Engineer: The target is a PaaI family thioesterase from Clostridia: MKQELFEEIVNKSFNSPYHKLLKLELVELGKGMAVVEITVDESILNALGIAHGGATASLCDTAMGVAVRTVGALPTTVEMKVNYLAPGPIKERLRAVGKVIKEGKTIIVAEGEVYCKDRLIVKSLGTYFDLKK

The starting minibinder is: SLIRRLRAAAARLYRRGDDRSSFLAYRIERSIRQWRNAPGADKREAYARMRRQGEANVRRARRHGFIQ

Computed backbone of the complex, before any changes:
């Protein structure tokens, strides 16, 4: 049932203390895709006063991992490459789009993109292992 | 009323049948349930949250062309 799947993903993906600490919000979900948002507040700034690269990496990892859950996998991150292309300014809303690009039996590959408005600020590629295999 | 508008939007989204529309409908209905189930002392804040979140989800659905 789709509603049961939505409840499971929402509870599993956003029940952890880390995701609550970052105040991540799952705003869109579909087969092989997820959109996660965050507002840049003072708690996640780096020394330059913009969103910390660890926070935007976490946003990418979450969006990609949730996208992997939508294809029936229970993901654990094997590897993630993150390219930081532009700053995420204080008070801005950041939007991460995760998409599954290869659905193997045990290994799933996904890509992640973070936007501030229409500007791409982070591009990522992630490899996930399915713990349910 | 707000609740009637949100329920109508959710119903239209569910009728589309695709996963993305169904998830937005789920989010709208969840915000209504959270308001309905809130203790009396929290009702006003829960209503404001339902308005904010519900209207944001309707706007998101319209931007995607899922509803008019």
């Amino acid at each position: 049932m789709k509603q049961e799947l939505f409840e499971e993903i929402v509870n599993k993906s956003f029940n952890s203390p880390y995701h609550k600490l970052l105040k991540l919000e799952l705003v869109e979900l579909g087969k092989g895709m997820a959109v996660v948002e965050i507002t840049v507040d003072e708690s996640i700034l780096n020394a330059l006063g913009i969103a910390h690269g660890g926070a935007t990496a976490s946003l990418c990892d979450t969006a990609m991992g949730v996208a992997v859950r939508t294809v029936g996998a229970l993901p654990t991150t094997v590897e993630m490459k993150v390219n930081y292309l532009a700053p995420g300014p204080i008070k801005e809303r950041l939007r991460a789009v995760g998409k599954v690009i290869k659905e193997g039996k045990t290994i799933i590959v996904a890509e992640g993109e973070v936007y501030c408005k229409d500007r791409l600020i982070v591009k990522s590629l992630g490899t996930y292992f399915d713990l349910k295999k | 009323s707000l609740i009637r508008r949100l329920r109508a939007a959710a119903a239209r989204l569910y009728r589309r049948g695709d996963d993305r529309s169904s998830f937005l409908a789920y989010r709208i209905e969840r915000s209504i349930r959270q308001w309905r189930n809130a203790p009396g002392a929290d009702k006003r804040e829960a209503y404001a949250r339902m308005r904010r979140q519900g209207e944001a989800n309707v706007r998101r659905a319209r931007r995607h062309g899922f509803i008019q």

Analyst: All structures and outcomes here are computed rather than measured, so every effect on binding is a prediction.

Engineer: The first round is Asp19→His, in binder helix 2. How does it fare?

Analyst: It is far inferior by the score. Asp19 only grazes the target's Phe6, Leu29, Gly30 and Lys31, yet with histidine the binder cannot be placed reliably. Such faint contacts don't explain the loss.

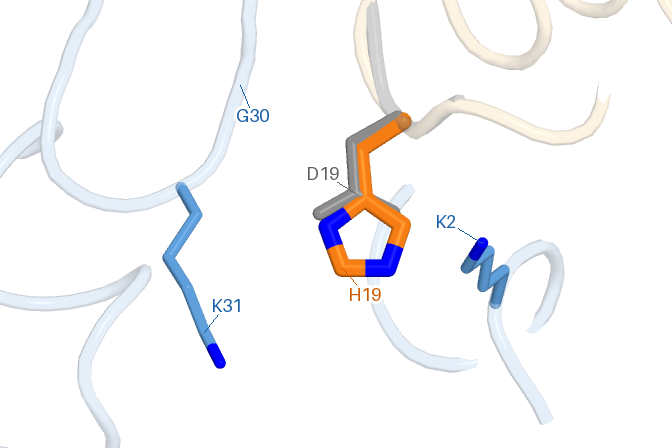
Asp19→His laid onto the earlier pose, with the old side chain gray, the new one orange, and target Lys2, Gly30 and Lys31 blue. Only one of the repeated predictions is pictured each time, with dashes for its possible hydrogen bonds; the text follows the consensus of the predictions, so the two can differ.

Engineer: What about Val58→Ile, in helix 3?

Analyst: That is superior by the score and becomes the parent sequence, on which further replacements are made. Neither side chain keeps contact with the target. The extra carbon may improve the binder's internal packing, but that is an inference.

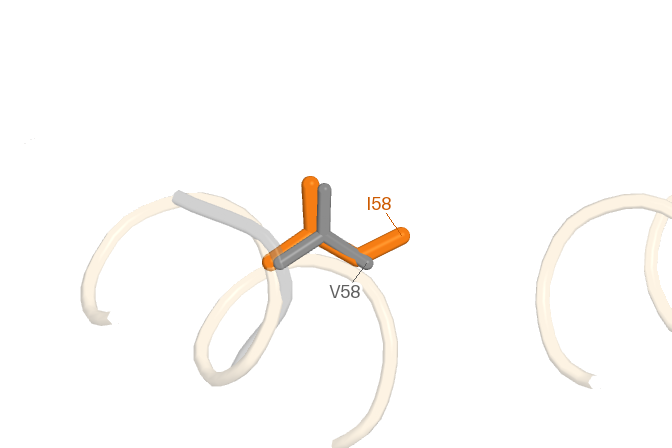
Val58→Ile, with no target residue near enough to draw.

Engineer: And Phe23→Ile, in helix 2?

Analyst: Far inferior by the score. The ring lies against target Phe6 and Val10 on a helix, and Leu26, Val27, Glu28 and Leu29 on a strand. Isoleucine leaves the binding mode uncertain, perhaps because a smaller, branched side chain cannot span that surface.

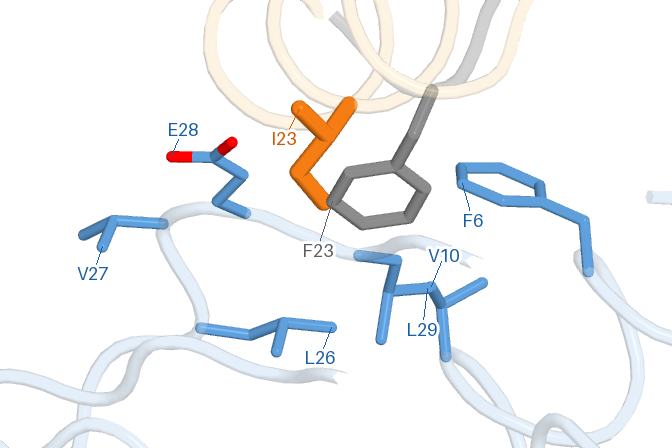
Phe23→Ile among target Phe6, Val10 and Leu26 through Leu29.

Engineer: What does Arg20→Met do, on the same helix?

Analyst: By the score, it is far inferior. Arg20 forms a salt bridge with target Glu28 and rests against Met33, whereas the variant has no dependable placement. Methionine keeps a long side chain but drops the charge, which probably contributes.

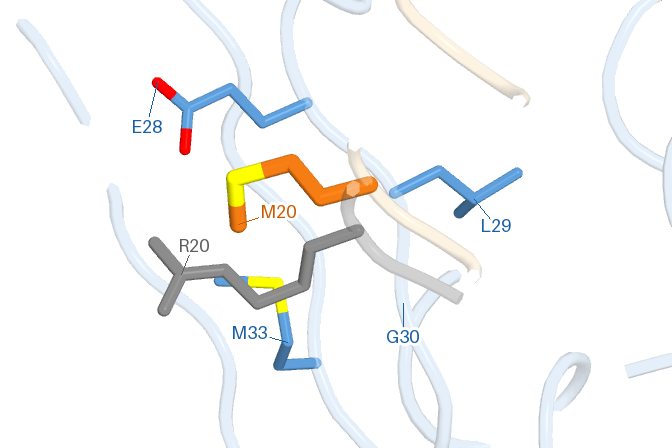
Arg20→Met beside target Glu28, Leu29, Gly30 and Met33.

Engineer: How about Arg15→Ala, in helix 1?

Analyst: The score is about level, so the parent sequence stays. Neither residue steadily touches the target, which fits a position that contributes little to the interface.

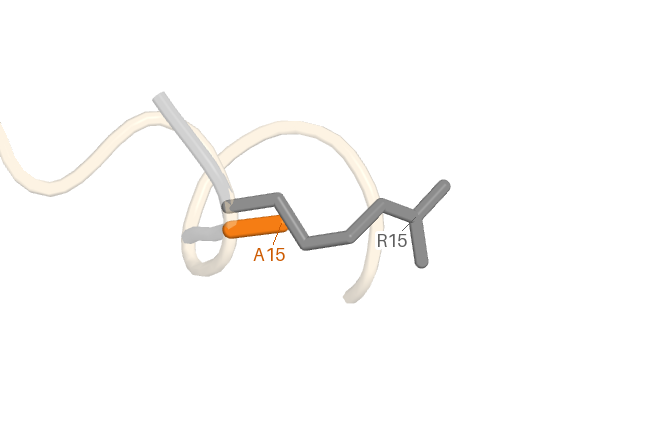
Arg15→Ala, with no target residue in drawing range.

Engineer: What happens with Phe23→Leu/Arg27→His/Arg33→Lys, all in helix 2?

Analyst: The combination is far inferior by the score. In the parent sequence, Phe23 fills its largely hydrophobic patch, Arg27 pairs with target Glu25 and hydrogen-bonds to the Leu26 backbone, and Arg33 pairs with target Glu7. The variant has no reliable binding mode, and this round cannot apportion the blame.

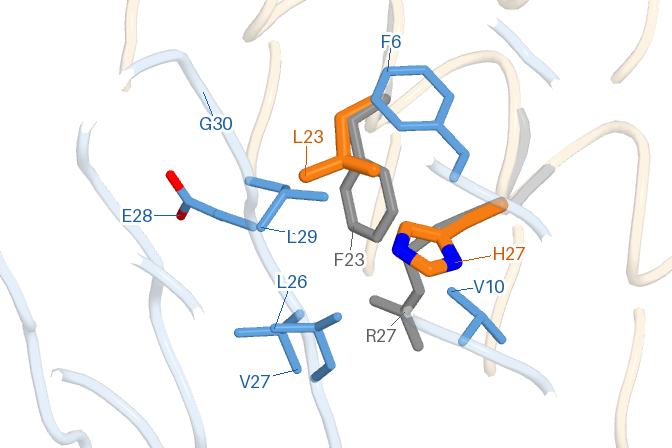
Phe23→Leu/Arg27→His laid onto the earlier pose, near target Phe6, Val10 and Leu26 through Gly30.

Engineer: And Arg27→Met alone?

Analyst: It is superior by the score and is carried forward. Arginine's links to target Glu25, Leu26 and Val27 give way to methionine lying against Val10. Binder Tyr26 also gains contact with Val10 and a hydrogen bond to target Asn11, while binder Arg33 loses its salt bridge to Glu7. Nonpolar coverage of the target's helix seems to outweigh the lost polar contacts.

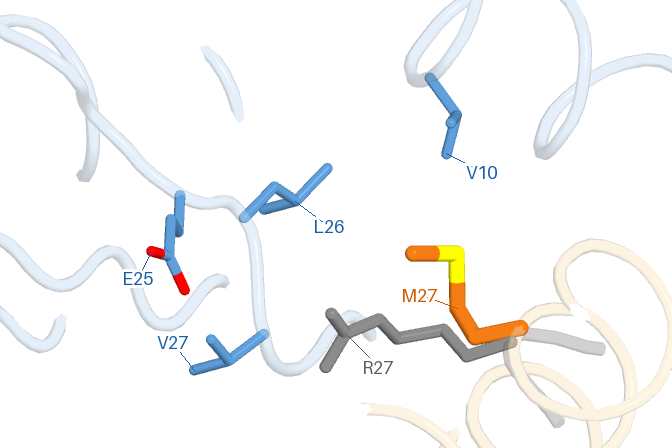
Arg27→Met with target Val10, Glu25, Leu26 and Val27.

Engineer: Next is Tyr14→Ser/Phe23→Leu/Arg63→Phe, in helices 1, 2 and 3 respectively.

Analyst: That set is far inferior by the score. Beforehand, Tyr14 hydrogen-bonds to target Gln3, Phe23 spans its patch, and Arg63 has no lasting target contact. Afterward the binder's position is uncertain. Losing the Phe23 ring is a plausible cause, though it isn't isolated here.

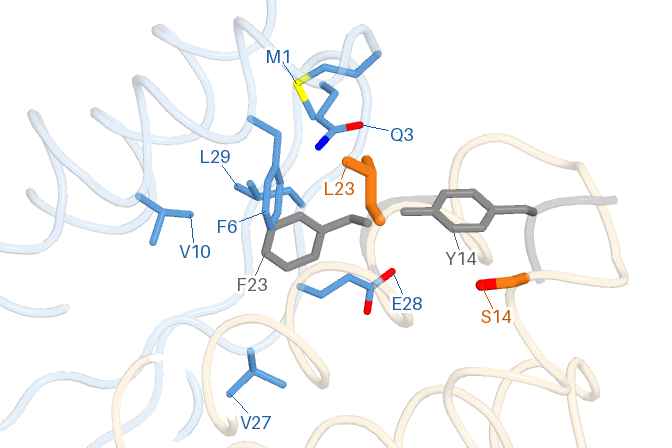
Phe23→Leu/Tyr14→Ser with target Met1, Gln3, Phe6, Val10 and Val27 through Leu29.

Engineer: What of Leu6→Phe/Asn57→Thr/Phe66→Trp, in the binder's helix 1, helix 3 and a loop?

Analyst: Superior by the score, so all three join the parent sequence. Binder position 6 has no steady target contact either way, position 57 loses a faint touch on target Val27, and Trp66 just brushes Glu28. Binder Arg60 picks up a salt bridge to target Glu28, also seen in the starting design, and no longer sits near the like charge of target Arg93. Better electrostatics may explain the gain, but no single replacement can take the credit.

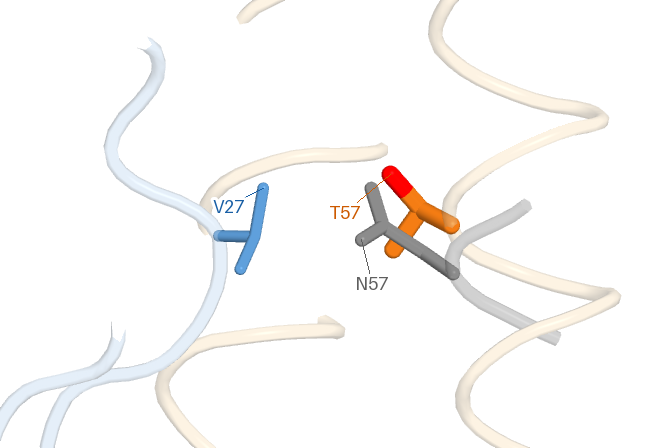
Asn57→Thr beside target Val27.

Engineer: How does Arg20→Lys compare?

Analyst: It comes out far inferior by the score. Lysine still rests against target Met33, but the salt bridge to Glu28 disappears, as does binder Tyr26's hydrogen bond to Asn11. Taken with the methionine result, this suggests that the site needs arginine's reach and broad charged tip, beyond positive charge alone.

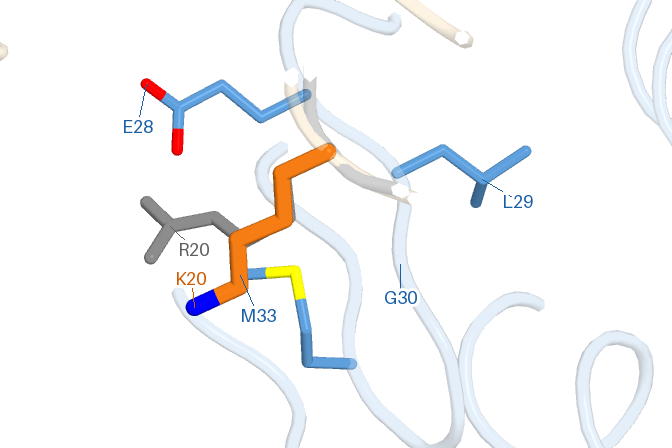
Arg20→Lys near target Glu28, Leu29, Gly30 and Met33.

Engineer: And Asp19→Lys/Met27→Ala/Arg60→Tyr, across helices 2 and 3?

Analyst: Far inferior by the score, with no trustworthy placement. In the parent sequence, Asp19 now touches target Met1 and hydrogen-bonds to its backbone, Met27 covers Val10, and Arg60 pairs with Glu28 and Glu37. Reversing one charge, shortening a nonpolar side chain and removing another charge could each hurt.

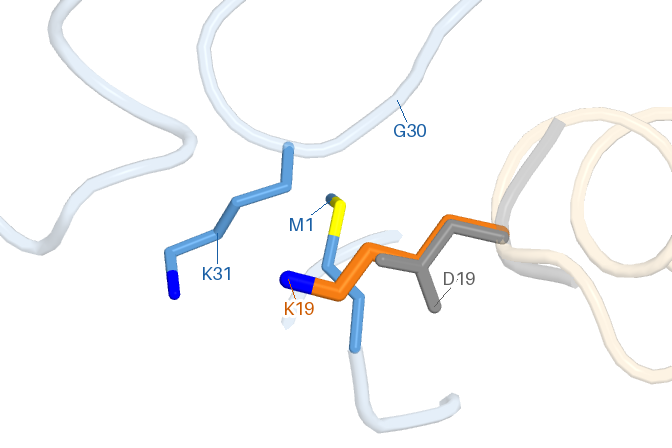
Asp19→Lys laid onto the earlier pose, with target Met1, Gly30 and Lys31.

Engineer: What about Phe23→Leu by itself?

Analyst: By the score it is far inferior. Phenylalanine contacts target Phe6, Val10, Leu26, Glu28 and Leu29, while leucine yields no convincing complex. This replacement could therefore account for both earlier combinations containing it. Since isoleucine also fails, the large, flat ring appears to matter beyond hydrophobicity.

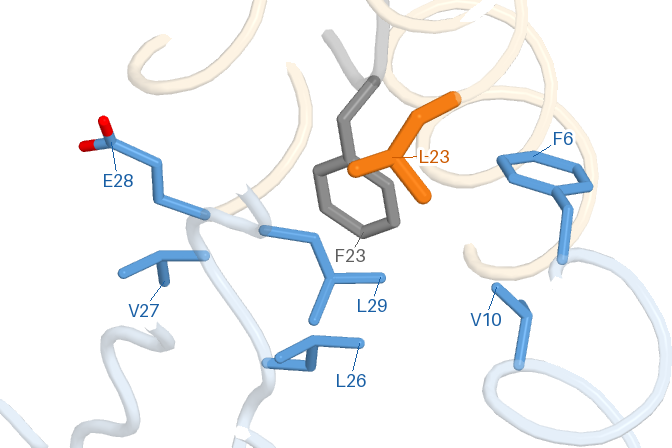
Phe23→Leu among target Phe6, Val10 and Leu26 through Leu29.

Engineer: Where does Arg60→Trp, in helix 3, land?

Analyst: It is far inferior by the score. Tryptophan keeps contact with target Val27 and Glu28, lies against Val35, Glu37 and Arg95, and hydrogen-bonds to Glu28. However, the salt bridges to Glu28 and Glu37 vanish, and binder His64 no longer presses against Glu28. Touching more surface apparently cannot replace charge pairing at this acidic patch.

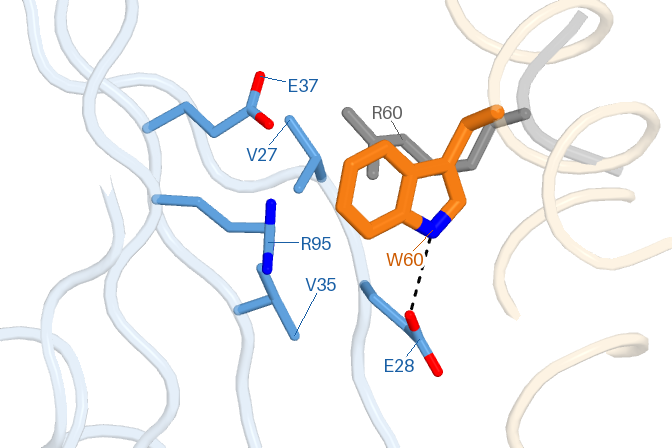
Arg60→Trp with target Val27, Glu28, Val35, Glu37 and Arg95.

Engineer: What comes of Arg20→Lys/Tyr26→Val/His64→Lys, in helices 2 and 3?

Analyst: A design far inferior by the score, whose binding mode is unresolved. It replaces Arg20 and His64, both partners of target Glu28, and the tyrosine that covers Phe6, Glu7 and Val10 and bonds to Asn11. Arg20→Lys is already costly alone, so the other replacements can't be judged separately.

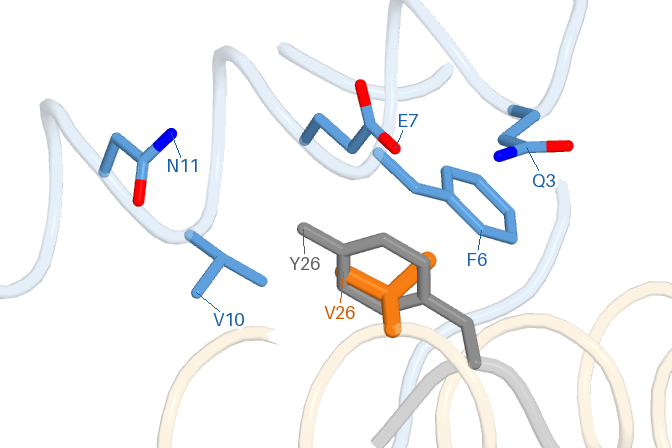
Tyr26→Val facing target Gln3, Phe6, Glu7, Val10 and Asn11.

Engineer: And Arg20→Trp/Phe23→Gln/Arg60→Gln?

Analyst: That is far inferior by the score, and the binder shifts. Trp20 only skims target Leu29 and Gly30. Gln23 touches Phe6 and hydrogen-bonds to target Gln3 and the Met1 backbone, while Gln60 touches Glu28 and bonds to the Leu29 backbone. Elsewhere, binder Tyr14 and Asp19 lose their contacts, and Met27, Arg30 and Arg49 find new ones. These seem a poor exchange for the ring and the arginine salt bridges.

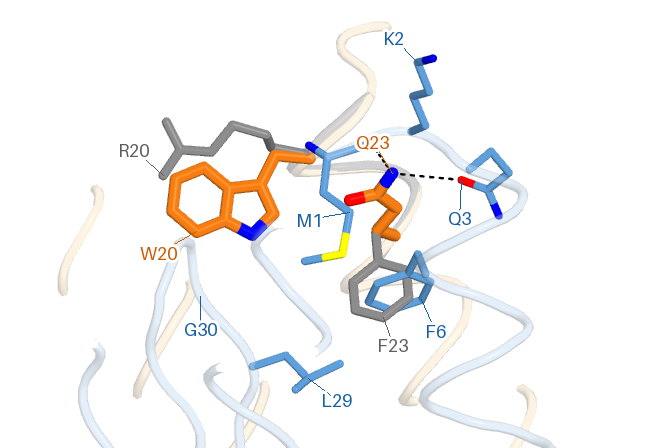
Phe23→Gln/Arg20→Trp, with the old binder laid onto the new pose, near target Met1, Lys2, Gln3, Phe6, Leu29 and Gly30.

Engineer: How does Arg33→Gln, in helix 2, turn out?

Analyst: Roughly equal by the score, so it isn't kept. Arg33 again pairs with target Glu7 in this parent sequence, while glutamine holds no steady contact. Binder Tyr26 gains contact with target Gln3 as Tyr14 loses its hydrogen bond there. This salt bridge looks dispensable.

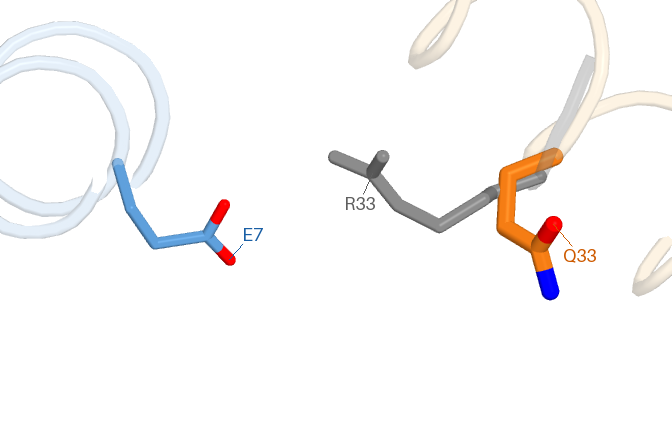
Arg33→Gln beside target Glu7.

Engineer: What about Ala8→Arg/Gly54→Thr/Trp66→Phe, in helix 1, helix 3 and the loop?

Analyst: It is inferior by the score. Positions 8 and 54 have no steady target contact before or after, and position 66 loses only a light touch on Glu28. The contacts don't clearly explain the decline.

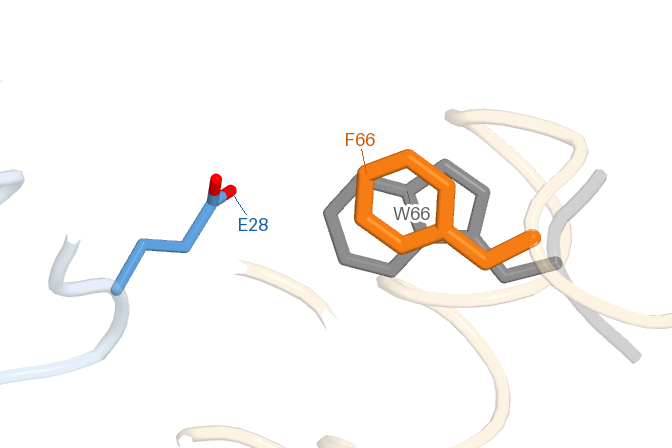
Trp66→Phe near target Glu28.

Engineer: Which design is best overall?

Analyst: The one carrying Leu6→Phe/Arg27→Met/Asn57→Thr/Val58→Ile/Phe66→Trp is far superior to the start by the score, with a confidently predicted interface: SLIRRFRAAAARLYRRGDDRSSFLAYMIERSIRQWRNAPGADKREAYARMRRQGEATIRRARRHGWIQ

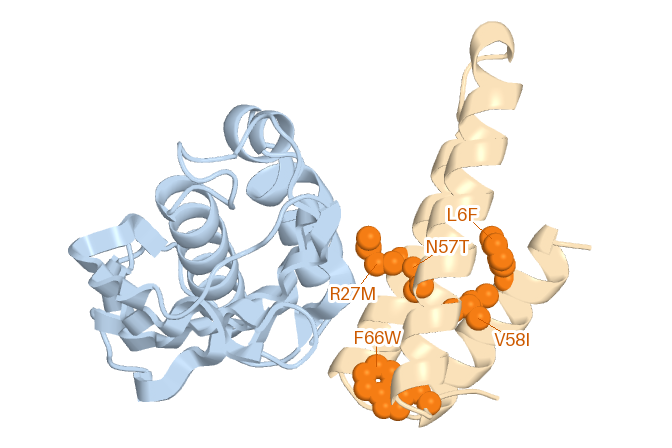
The final complex, with the target pale blue, the binder pale orange and the side chains that differ from the start as orange spheres.

Engineer: So what does this target want from a binder?

Analyst: The predictions favor a nonpolar center with well-placed positive charges beside it. Binder Phe23 supplies an aromatic ring between the target's helix and strand, while Tyr26 and Met27 cover target Val10. Arginines at binder positions 20 and 60 pair with target Glu28, with Arg60 also reaching Glu37 and His64 adding a hydrogen bond to Glu28. Tyr26 and His64 are supported by their contacts, since neither is replaced alone. Asp19 is worth keeping near target Met1, whereas positions 15 and 33 tolerate the single replacements tried. Positions without target contact can also help, as Ile58 shows.

The predictions disfavor aliphatic side chains in place of Phe23, histidine at 19, methionine or even lysine at 20, and trading the charge of Arg60 for aromatic bulk.